# Nanobody variants against an FeS cluster biogenesis protein

The target is an FeS cluster biogenesis domain-containing protein from Bacillaceae, and the binder is a nanobody (VHH).

Target sequence: MMNFIVSDDAIAFYKHEMRLVDGDELHLFVRVGGVGSGGFSVGLARGKPELEAEVIEKDGILFYVTAEDAWYFDGMTIDYNADFDAVTYDNPTIINTTNPNQSKDY

Starting binder sequence: QVQLVESGGGLVQAGGSLRLSCAASGFTSDDFFIAWFRRAPGKEREFVAAINWSGDITFYTDSVKGRFTISRDHAKNTVSLQMNSLRPEDTAVYYCATSVPGKPRYYWGQGTRVTVSA

Predicted structure:
């Protein structure tokens, strides 16, 4: 079971911005961010994916993550930052480094 | 149009090393990433490691940290997976994959088989 959290504030933001109703389905996937991102980011699409996916329900909304993308989302918290009026994606299990074997104990 | 071709698989004794390569072609921009996945017999495909195209951000699954290194060769448009201290549980078909802009799916290579004997 994937350990994935959507906060109350994040779900409220999604519902307002996307005009979601109970039963609506969202597919979360891994993508490269835009110019200046330097890394991986969250892609979001309406609907259920065709591939096998884990579903997580929050406040009437269904979030789907395929098994192939679980590595990015497992351990993720989706929250809301009022200062930027934006959803945030935080996964402390993902370590960003240019040479992780030199910078990590094993 | 995107093509991914894996190579470097084979048979190795436990404790040994192998270097896998993924030759990537057909990209028209640098807004993608390359990842390695593996599928052990009777198991589902699992994530191993990923690298962004600039080569400065990497991720590893816990079971391979400190043993495997993913890296990029700019001149050859290849991504490599250096696998050290191999264990029998690393036995799998290894696939490279990419996420392509505007598509919520991976493109997959054909796979290369790695067998680690006790």
């Amino acid at each position: 079971m994937m350990n994935f959290i959507v906060s109350d504030d994040a779900i409220a933001f999604y519902k307002h911005e996307m005009r979601l109703v109970d039963g609506d389905e969202l597919h979360l996937f891994v993508r490269v961010g835009g110019v200046g991102s330097g890394g991986f980011s969250v892609g979001l699409a309406r609907g259920k994916p065709e591939l096998e996916a884990e579903v997580i329900e929050k406040d009437g909304i269904l979030f789907y993550v395929t098994a192939e993308d679980a590595w990015y989302f497992d351990g993720m918290t989706i929250d809301y930052n009022a200062d930027f009026d934006a959803v945030t994606y935080d996964n402390p299990t993902i370590i960003n480094t240019t040479n992780p074997n030199q910078s990590k104990d094993y | 149009q995107v093509q991914l071709v894996e190579s470097g698989g084979g048979l190795v004794q436990a404790g040994g090393s192998l270097r896998l390569s993924c030759a990537a072609s057909g990209f028209t921009s640098d807004d993608f990433f390359i990842a390695w996945f593996r599928r052990a017999p009777g198991k589902e495909r699992e994530f191993v490691a990923a690298i962004n195209w600039s080569g400065d951000i990497t991720f590893y699954t816990d079971s391979v940290k400190g043993r495997f290194t993913i890296s990029r060769d700019h001149a050859k448009n290849t991504v490599s997976l250096q696998m050290n201290s191999l264990r029998p549980e690393d036995t799998a078909v290894y696939y490279c994959a990419t996420s392509v802009p505007g598509k919520p799916r991976y493109y997959w290579g054909q796979g290369t088989r790695v067998t680690v004997s006790a």

The site on the target combines a helix bearing Glu68, Asp69, Trp71 and Tyr72 with the nonpolar strand residues Val30, Val32 and Phe40. It also takes in a loop containing Gly38 and Gly39 and a strand running from Ile94 to Thr98. Residues are numbered sequentially along each chain, without an antibody numbering scheme.

All structures and outcomes here are computed, and none is a laboratory measurement. Each variant is made from, and compared with, the best design so far, called the parent.

1. Problem: For binding, is Tyr106→His in the binder's CDR3 one to keep or toss? Solution: Toss; predicted binding worsens greatly. Tyrosine rests against the target's Glu68 and Asp69 and hydrogen-bonds to Asp69 and Trp71. Histidine yields no reliable pose, so its contacts are unknown, but its shorter side chain may fail to reach the same partners.

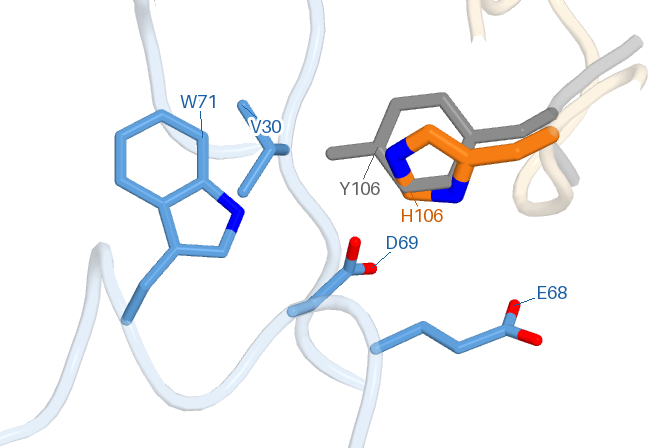
Binder edit Tyr106→His, with the old side chain in gray, the new one in orange, and target residues Val30, Glu68, Asp69 and Trp71 in blue. In every panel, a dashed line is a polar contact in that particular model; the text goes by what most predictions agree on, which may be fewer bonds.

2. Problem: What happens to binding in the Tyr106→Leu variant? Solution: It likely goes down. Leucine still meets the target's Glu68, and hydrogen-bonds to it through its own backbone, but the bonds to Asp69 and Trp71 are gone. Binder Arg45 also loses its salt bridge to target Glu68. A hydrocarbon side chain seems a poor substitute beside this acidic stretch of helix.

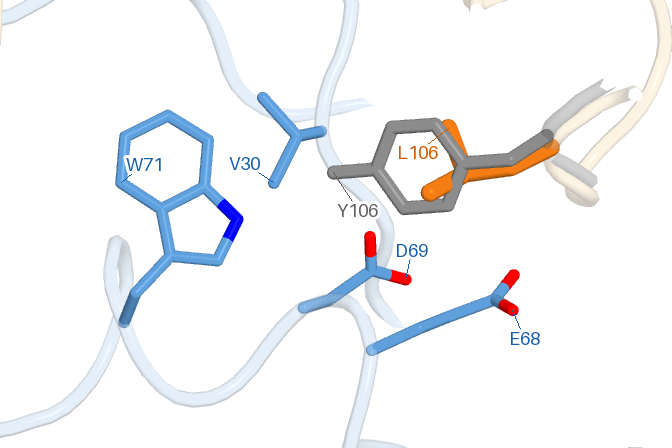
Binder edit Tyr106→Leu with target residues Val30, Glu68, Asp69 and Trp71.

3. Problem: Is binding to the target preserved with Ile57→Pro, in CDR2? Solution: No, it is predicted to fall. Isoleucine lies against target Phe40. Proline keeps that contact and adds target Gly38, while the binder shifts position. Proline restricts the backbone and lacks an amide hydrogen, which may cost more than the added contact returns.

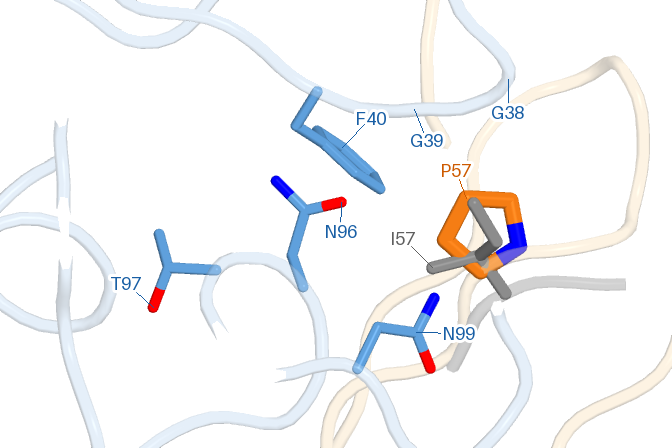
Binder edit Ile57→Pro with target residues including Gly38, Gly39 and Phe40.

4. Problem: Phe33→Val, in CDR1: keep or toss? Solution: Toss; modelled binding worsens. The phenylalanine ring spans the target's Val30, Val32, Phe40 and Trp71. With valine the binder cannot be placed with confidence, plausibly because so small a side chain cannot bridge this nonpolar patch.

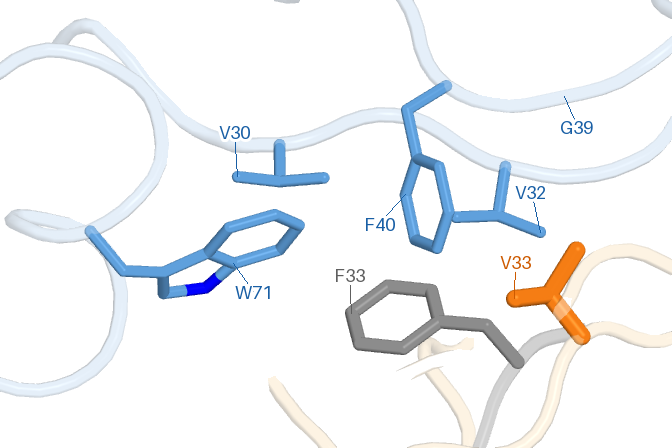
Binder edit Phe33→Val with target residues including Val30, Val32, Phe40 and Trp71.

5. Problem: What happens to binding in the Phe33→Ile variant? Solution: It likely drops sharply. Again, no dependable pose replaces the one in which the ring meets the target's Val30, Val32, Phe40 and Trp71. Isoleucine is larger than valine and strongly hydrophobic, so nonpolar character alone appears insufficient. Both branch close to the backbone and lack the ring's reach and flat face.

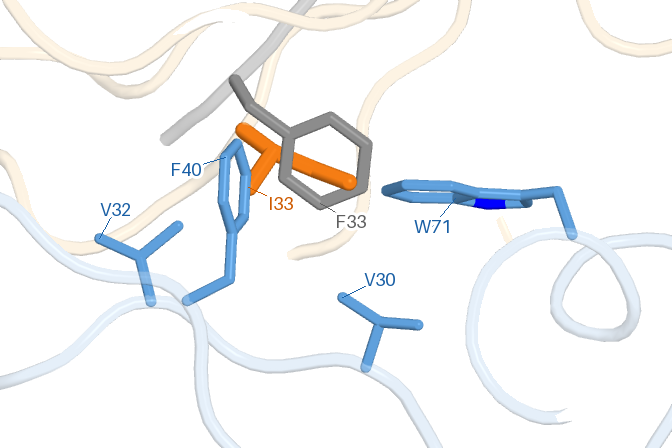
Binder edit Phe33→Ile with target residues Val30, Val32, Phe40 and Trp71.

6. Problem: Is binding preserved in the Ile57→Leu variant? Solution: Yes, it is essentially preserved in the prediction. The side chain exchanges target Phe40 for target Ile94 and Asn96, while binder Phe33 loses touch with target Val32. The gains and losses seem to balance, suggesting room for either isomer. The parent keeps isoleucine.

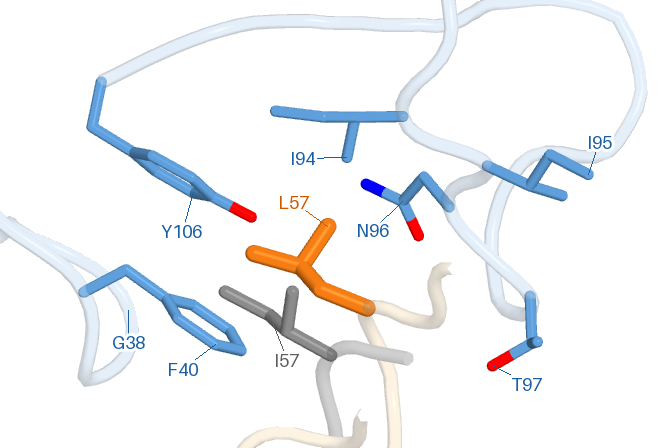
Binder edit Ile57→Leu with target residues including Phe40, Ile94 and Asn96.

7. Problem: Should Tyr106→Val be kept or tossed? Solution: Tossed; binding is expected to be far weaker, and no trustworthy pose emerges. Valine is short and has no side-chain group that could reproduce tyrosine's hydrogen bonds to target Asp69 and Trp71. Together with histidine and leucine, it suggests that this position needs both length and a polar tip.

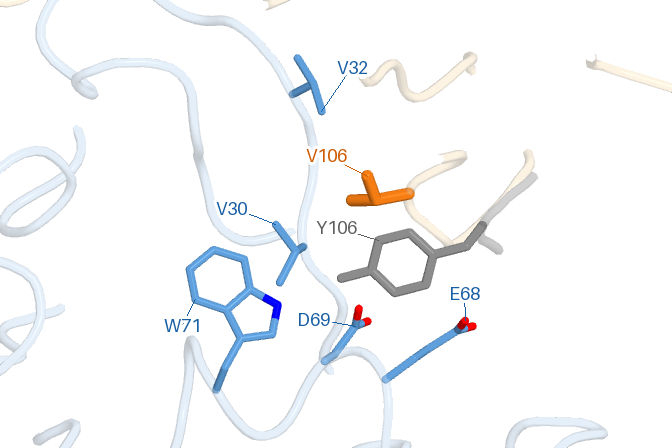
Binder edit Tyr106→Val with target residues including Glu68, Asp69 and Trp71.

8. Problem: What does Phe59→Asn, in CDR2, do to binding? Solution: Predicted binding goes up. Phenylalanine contacts the target's Phe40, Trp71, Ile94 and Ile95. In a shifted pose, asparagine stays against Trp71 and Ile94 and hydrogen-bonds to the Ile95 backbone, although binder Tyr106 no longer rests on target Asp69. The gain could come from the new bond or from removing a ring too bulky for this spot. This variant becomes the parent.

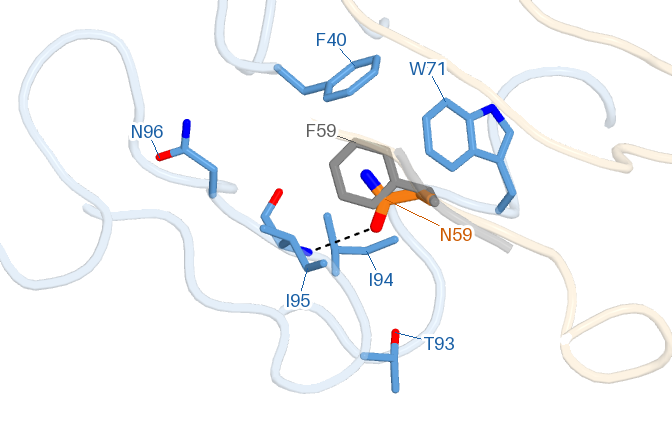
Binder edit Phe59→Asn with target residues including Phe40, Trp71, Ile94 and Ile95.

9. Problem: Is binding preserved with Asn52→Gly, in CDR2? Solution: No, computed binding is reduced. Asparagine hydrogen-bonds to the backbone of target Gly38 and sits against Gly38 and Phe40, whereas glycine only grazes that region. Elsewhere, binder Phe33 loses target Trp71, and binder Asn59 loses its bond to target Ile95. New contacts from the binder's Ile57, Thr58 and Tyr106 apparently do not make up for the looser hold on the target's loop.

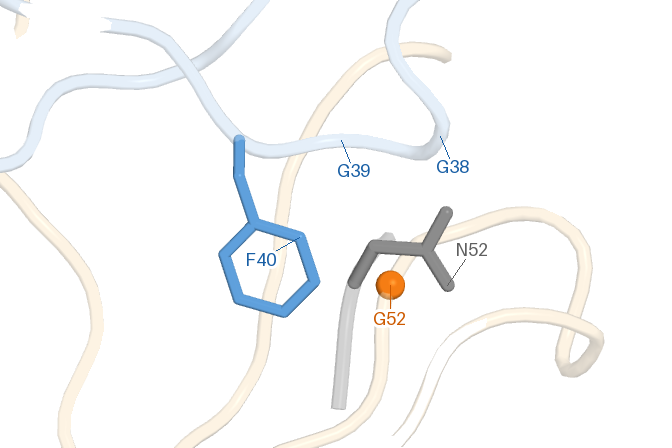
Binder edit Asn52→Gly with target residues Gly38, Gly39 and Phe40.

10. Problem: Arg105→Lys, in CDR3: keep or toss? Solution: Toss; predicted binding worsens. Both side chains are positively charged, and neither makes a lasting contact with the target here. The contacts do not explain the decline.

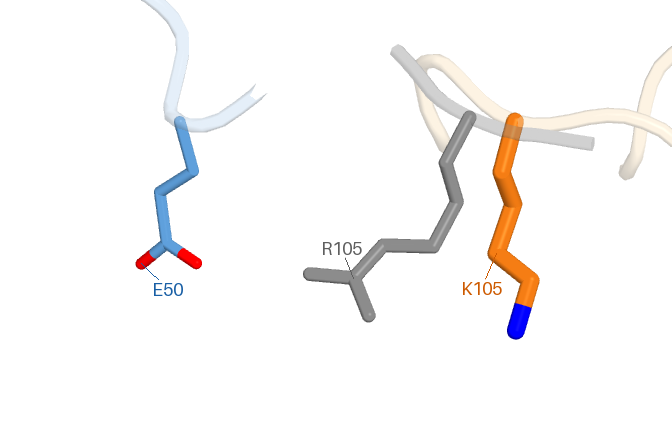
Binder edit Arg105→Lys with target residue Glu50.

11. Problem: What happens to binding with Phe32→Asp, in CDR1? Solution: It likely falls steeply. Old and new side chains both merely brush target Val32, so direct contacts offer no explanation. The ring might support the shape of the binder's own loops in a way that a small, charged residue cannot.

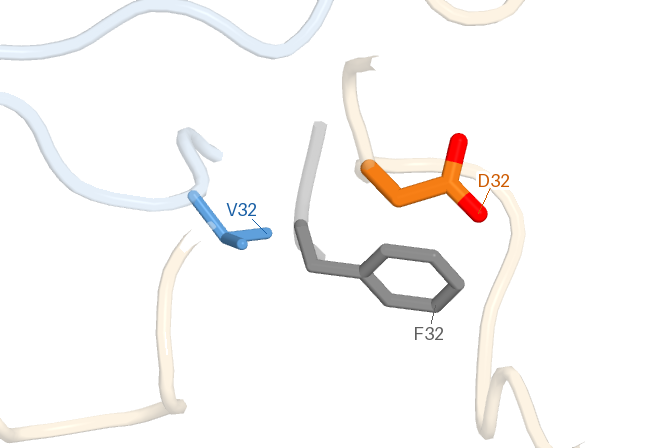
Binder edit Phe32→Asp with target residue Val32.

12. Problem: Is binding preserved with Lys103→Val, in CDR3? Solution: No, it is predicted to be greatly reduced. Lysine makes only glancing contact with target Phe29, and valine has no consistent partner. That difference hardly accounts for so large a loss. Removing a positive charge or altering the loop's preferred shape may contribute.

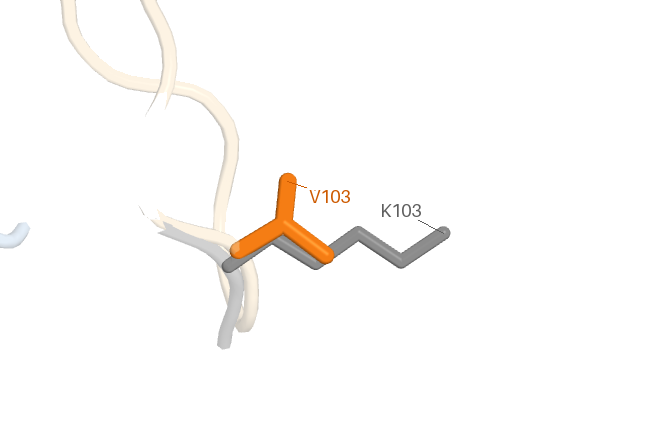
Binder edit Lys103→Val, with no target residue near enough to be drawn.

13. Problem: Is Pro104→Leu, in CDR3, one to keep or toss? Solution: Toss; modelled binding weakens. Both residues lie against the target's His27 and Phe29, but the pose moves. Binder Arg105 and Tyr106 gain contacts, while binder Arg45 loses its salt bridge to target Glu68 and binder Asn59 its bond to target Ile95. Proline's rigidity may hold CDR3 in a more favorable arrangement.

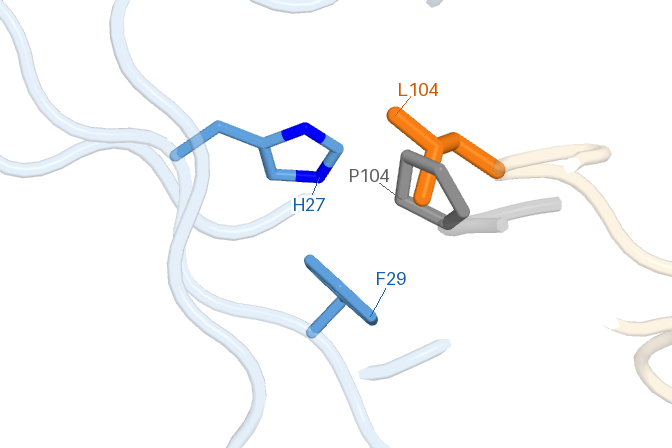
Binder edit Pro104→Leu with target residues His27 and Phe29.

14. Problem: What does Ile51→Met, in CDR2, do to binding? Solution: Binding likely drops a long way. Either residue only skims target Phe40. Binder Asn59 loses its bond to target Ile95, while binder Tyr106 gains contacts with the target's Glu68, Asp69 and Trp71. These mixed changes leave the size of the loss unexplained, though isoleucine may help brace CDR2 from within.

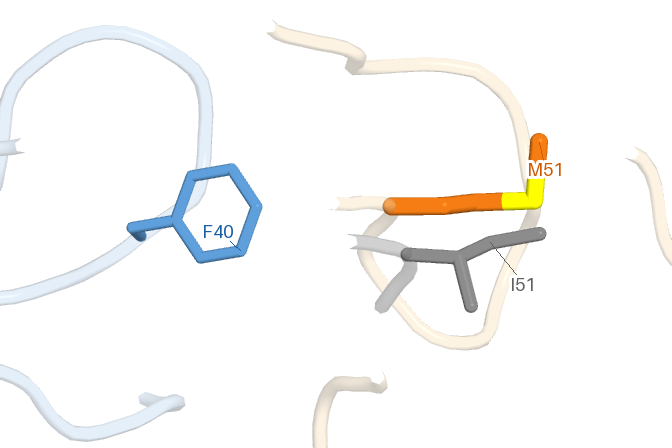
Binder edit Ile51→Met with target residue Phe40.

15. Problem: Is binding preserved in the Asn59→Leu variant? Solution: Preserved and improved, according to the prediction. Leucine gives up the hydrogen bond to target Ile95, retains the target's Trp71 and Ile94, and adds Phe40, Tyr72 and Asn96. As the pose shifts, the backbones of binder Gly55 and Asp56 hydrogen-bond to target Asn99, and binder Phe37 moves from target Glu68 to Trp71. Binder Arg45 loses its salt bridge, and binder Ala50 its contact with target Trp71. Leucine resembles asparagine in shape but is nonpolar, which probably suits these largely hydrophobic neighbors without phenylalanine's bulk. This variant becomes the parent.

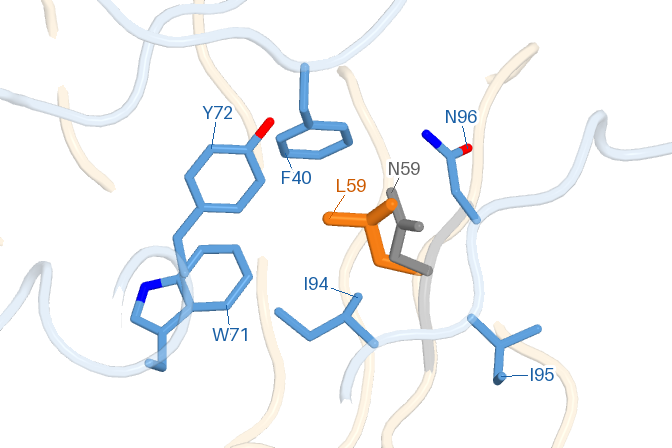
Binder edit Asn59→Leu, with the old binder laid onto the new pose, among target residues including Phe40, Trp71, Tyr72, Ile94 and Asn96.

16. Problem: Leu59→Ile: keep or toss? Solution: Toss; computed binding is much worse. Isoleucine retains the target's Phe40 and Ile94 but loses Trp71, Tyr72 and Asn96. The binder's Asp56, His74 and Arg105 also lose their respective contacts with target Asn99, Asp105 and Leu51. Since the two residues are isomers, shape is the probable cause: branching one carbon nearer the backbone seems to fit this space poorly.

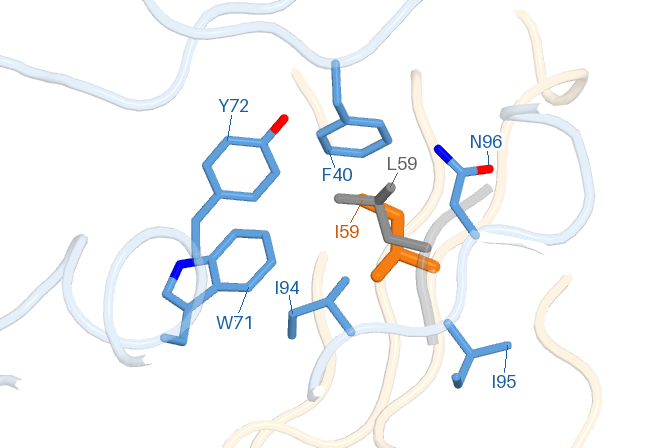
Binder edit Leu59→Ile with target residues including Phe40, Trp71, Tyr72, Ile94 and Asn96.

17. Problem: What happens to binding when Phe33→Val is made in the parent carrying Leu59? Solution: It likely goes down sharply. The parent's ring still spans target Val30, Val32, Phe40 and Trp71, and valine again leaves the pose uncertain. The new packing at binder position 59 apparently cannot stand in for that ring.

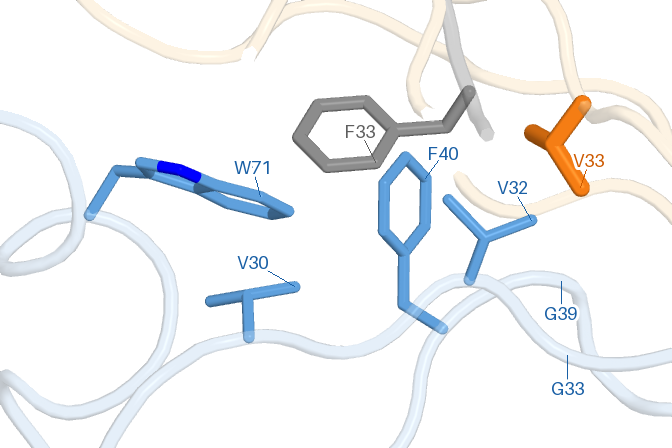
Binder edit Phe33→Val with target residues including Val30, Val32, Phe40 and Trp71.

The best design overall is variant 15. It differs from the start only by Phe59→Leu, reached by way of asparagine. Its predicted binding is far better than the start's, and its interface is modelled with confidence.

Final binder sequence: QVQLVESGGGLVQAGGSLRLSCAASGFTSDDFFIAWFRRAPGKEREFVAAINWSGDITLYTDSVKGRFTISRDHAKNTVSLQMNSLRPEDTAVYYCATSVPGKPRYYWGQGTRVTVSA

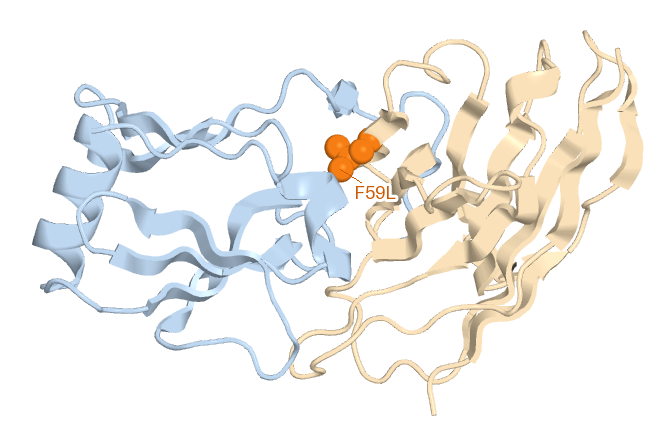
The whole final complex, with the target in pale blue, the binder in pale orange, and the side chain changed by Phe59→Leu as orange spheres.

Against this target, the predictions favor a binder that covers the target's Phe40 and Trp71 with well-fitted nonpolar side chains. Binder position 33 does best with phenylalanine and position 59 with leucine, while framework residues Phe37 and Phe47 add contacts to target Trp71. Binder position 57 accepts isoleucine or leucine.

Around that core, the predictions favor hydrogen bonds: from binder Tyr106 to target Glu68, Asp69 and Trp71, and from binder Asn52 to the backbone of target Gly38. In the final model, the binder's Asp56, Thr58 and Tyr60 also pair backbone to backbone with the target's Asn99, Thr97 and Ile95, respectively.

In the binder, the predictions disfavor valine or isoleucine at 33, isoleucine at 59, shorter replacements for Tyr106, glycine at 52 and proline at 57. They also favor leaving the binder's Phe32, Ile51, Lys103, Pro104 and Arg105 alone, even though several of these make little direct contact with the target.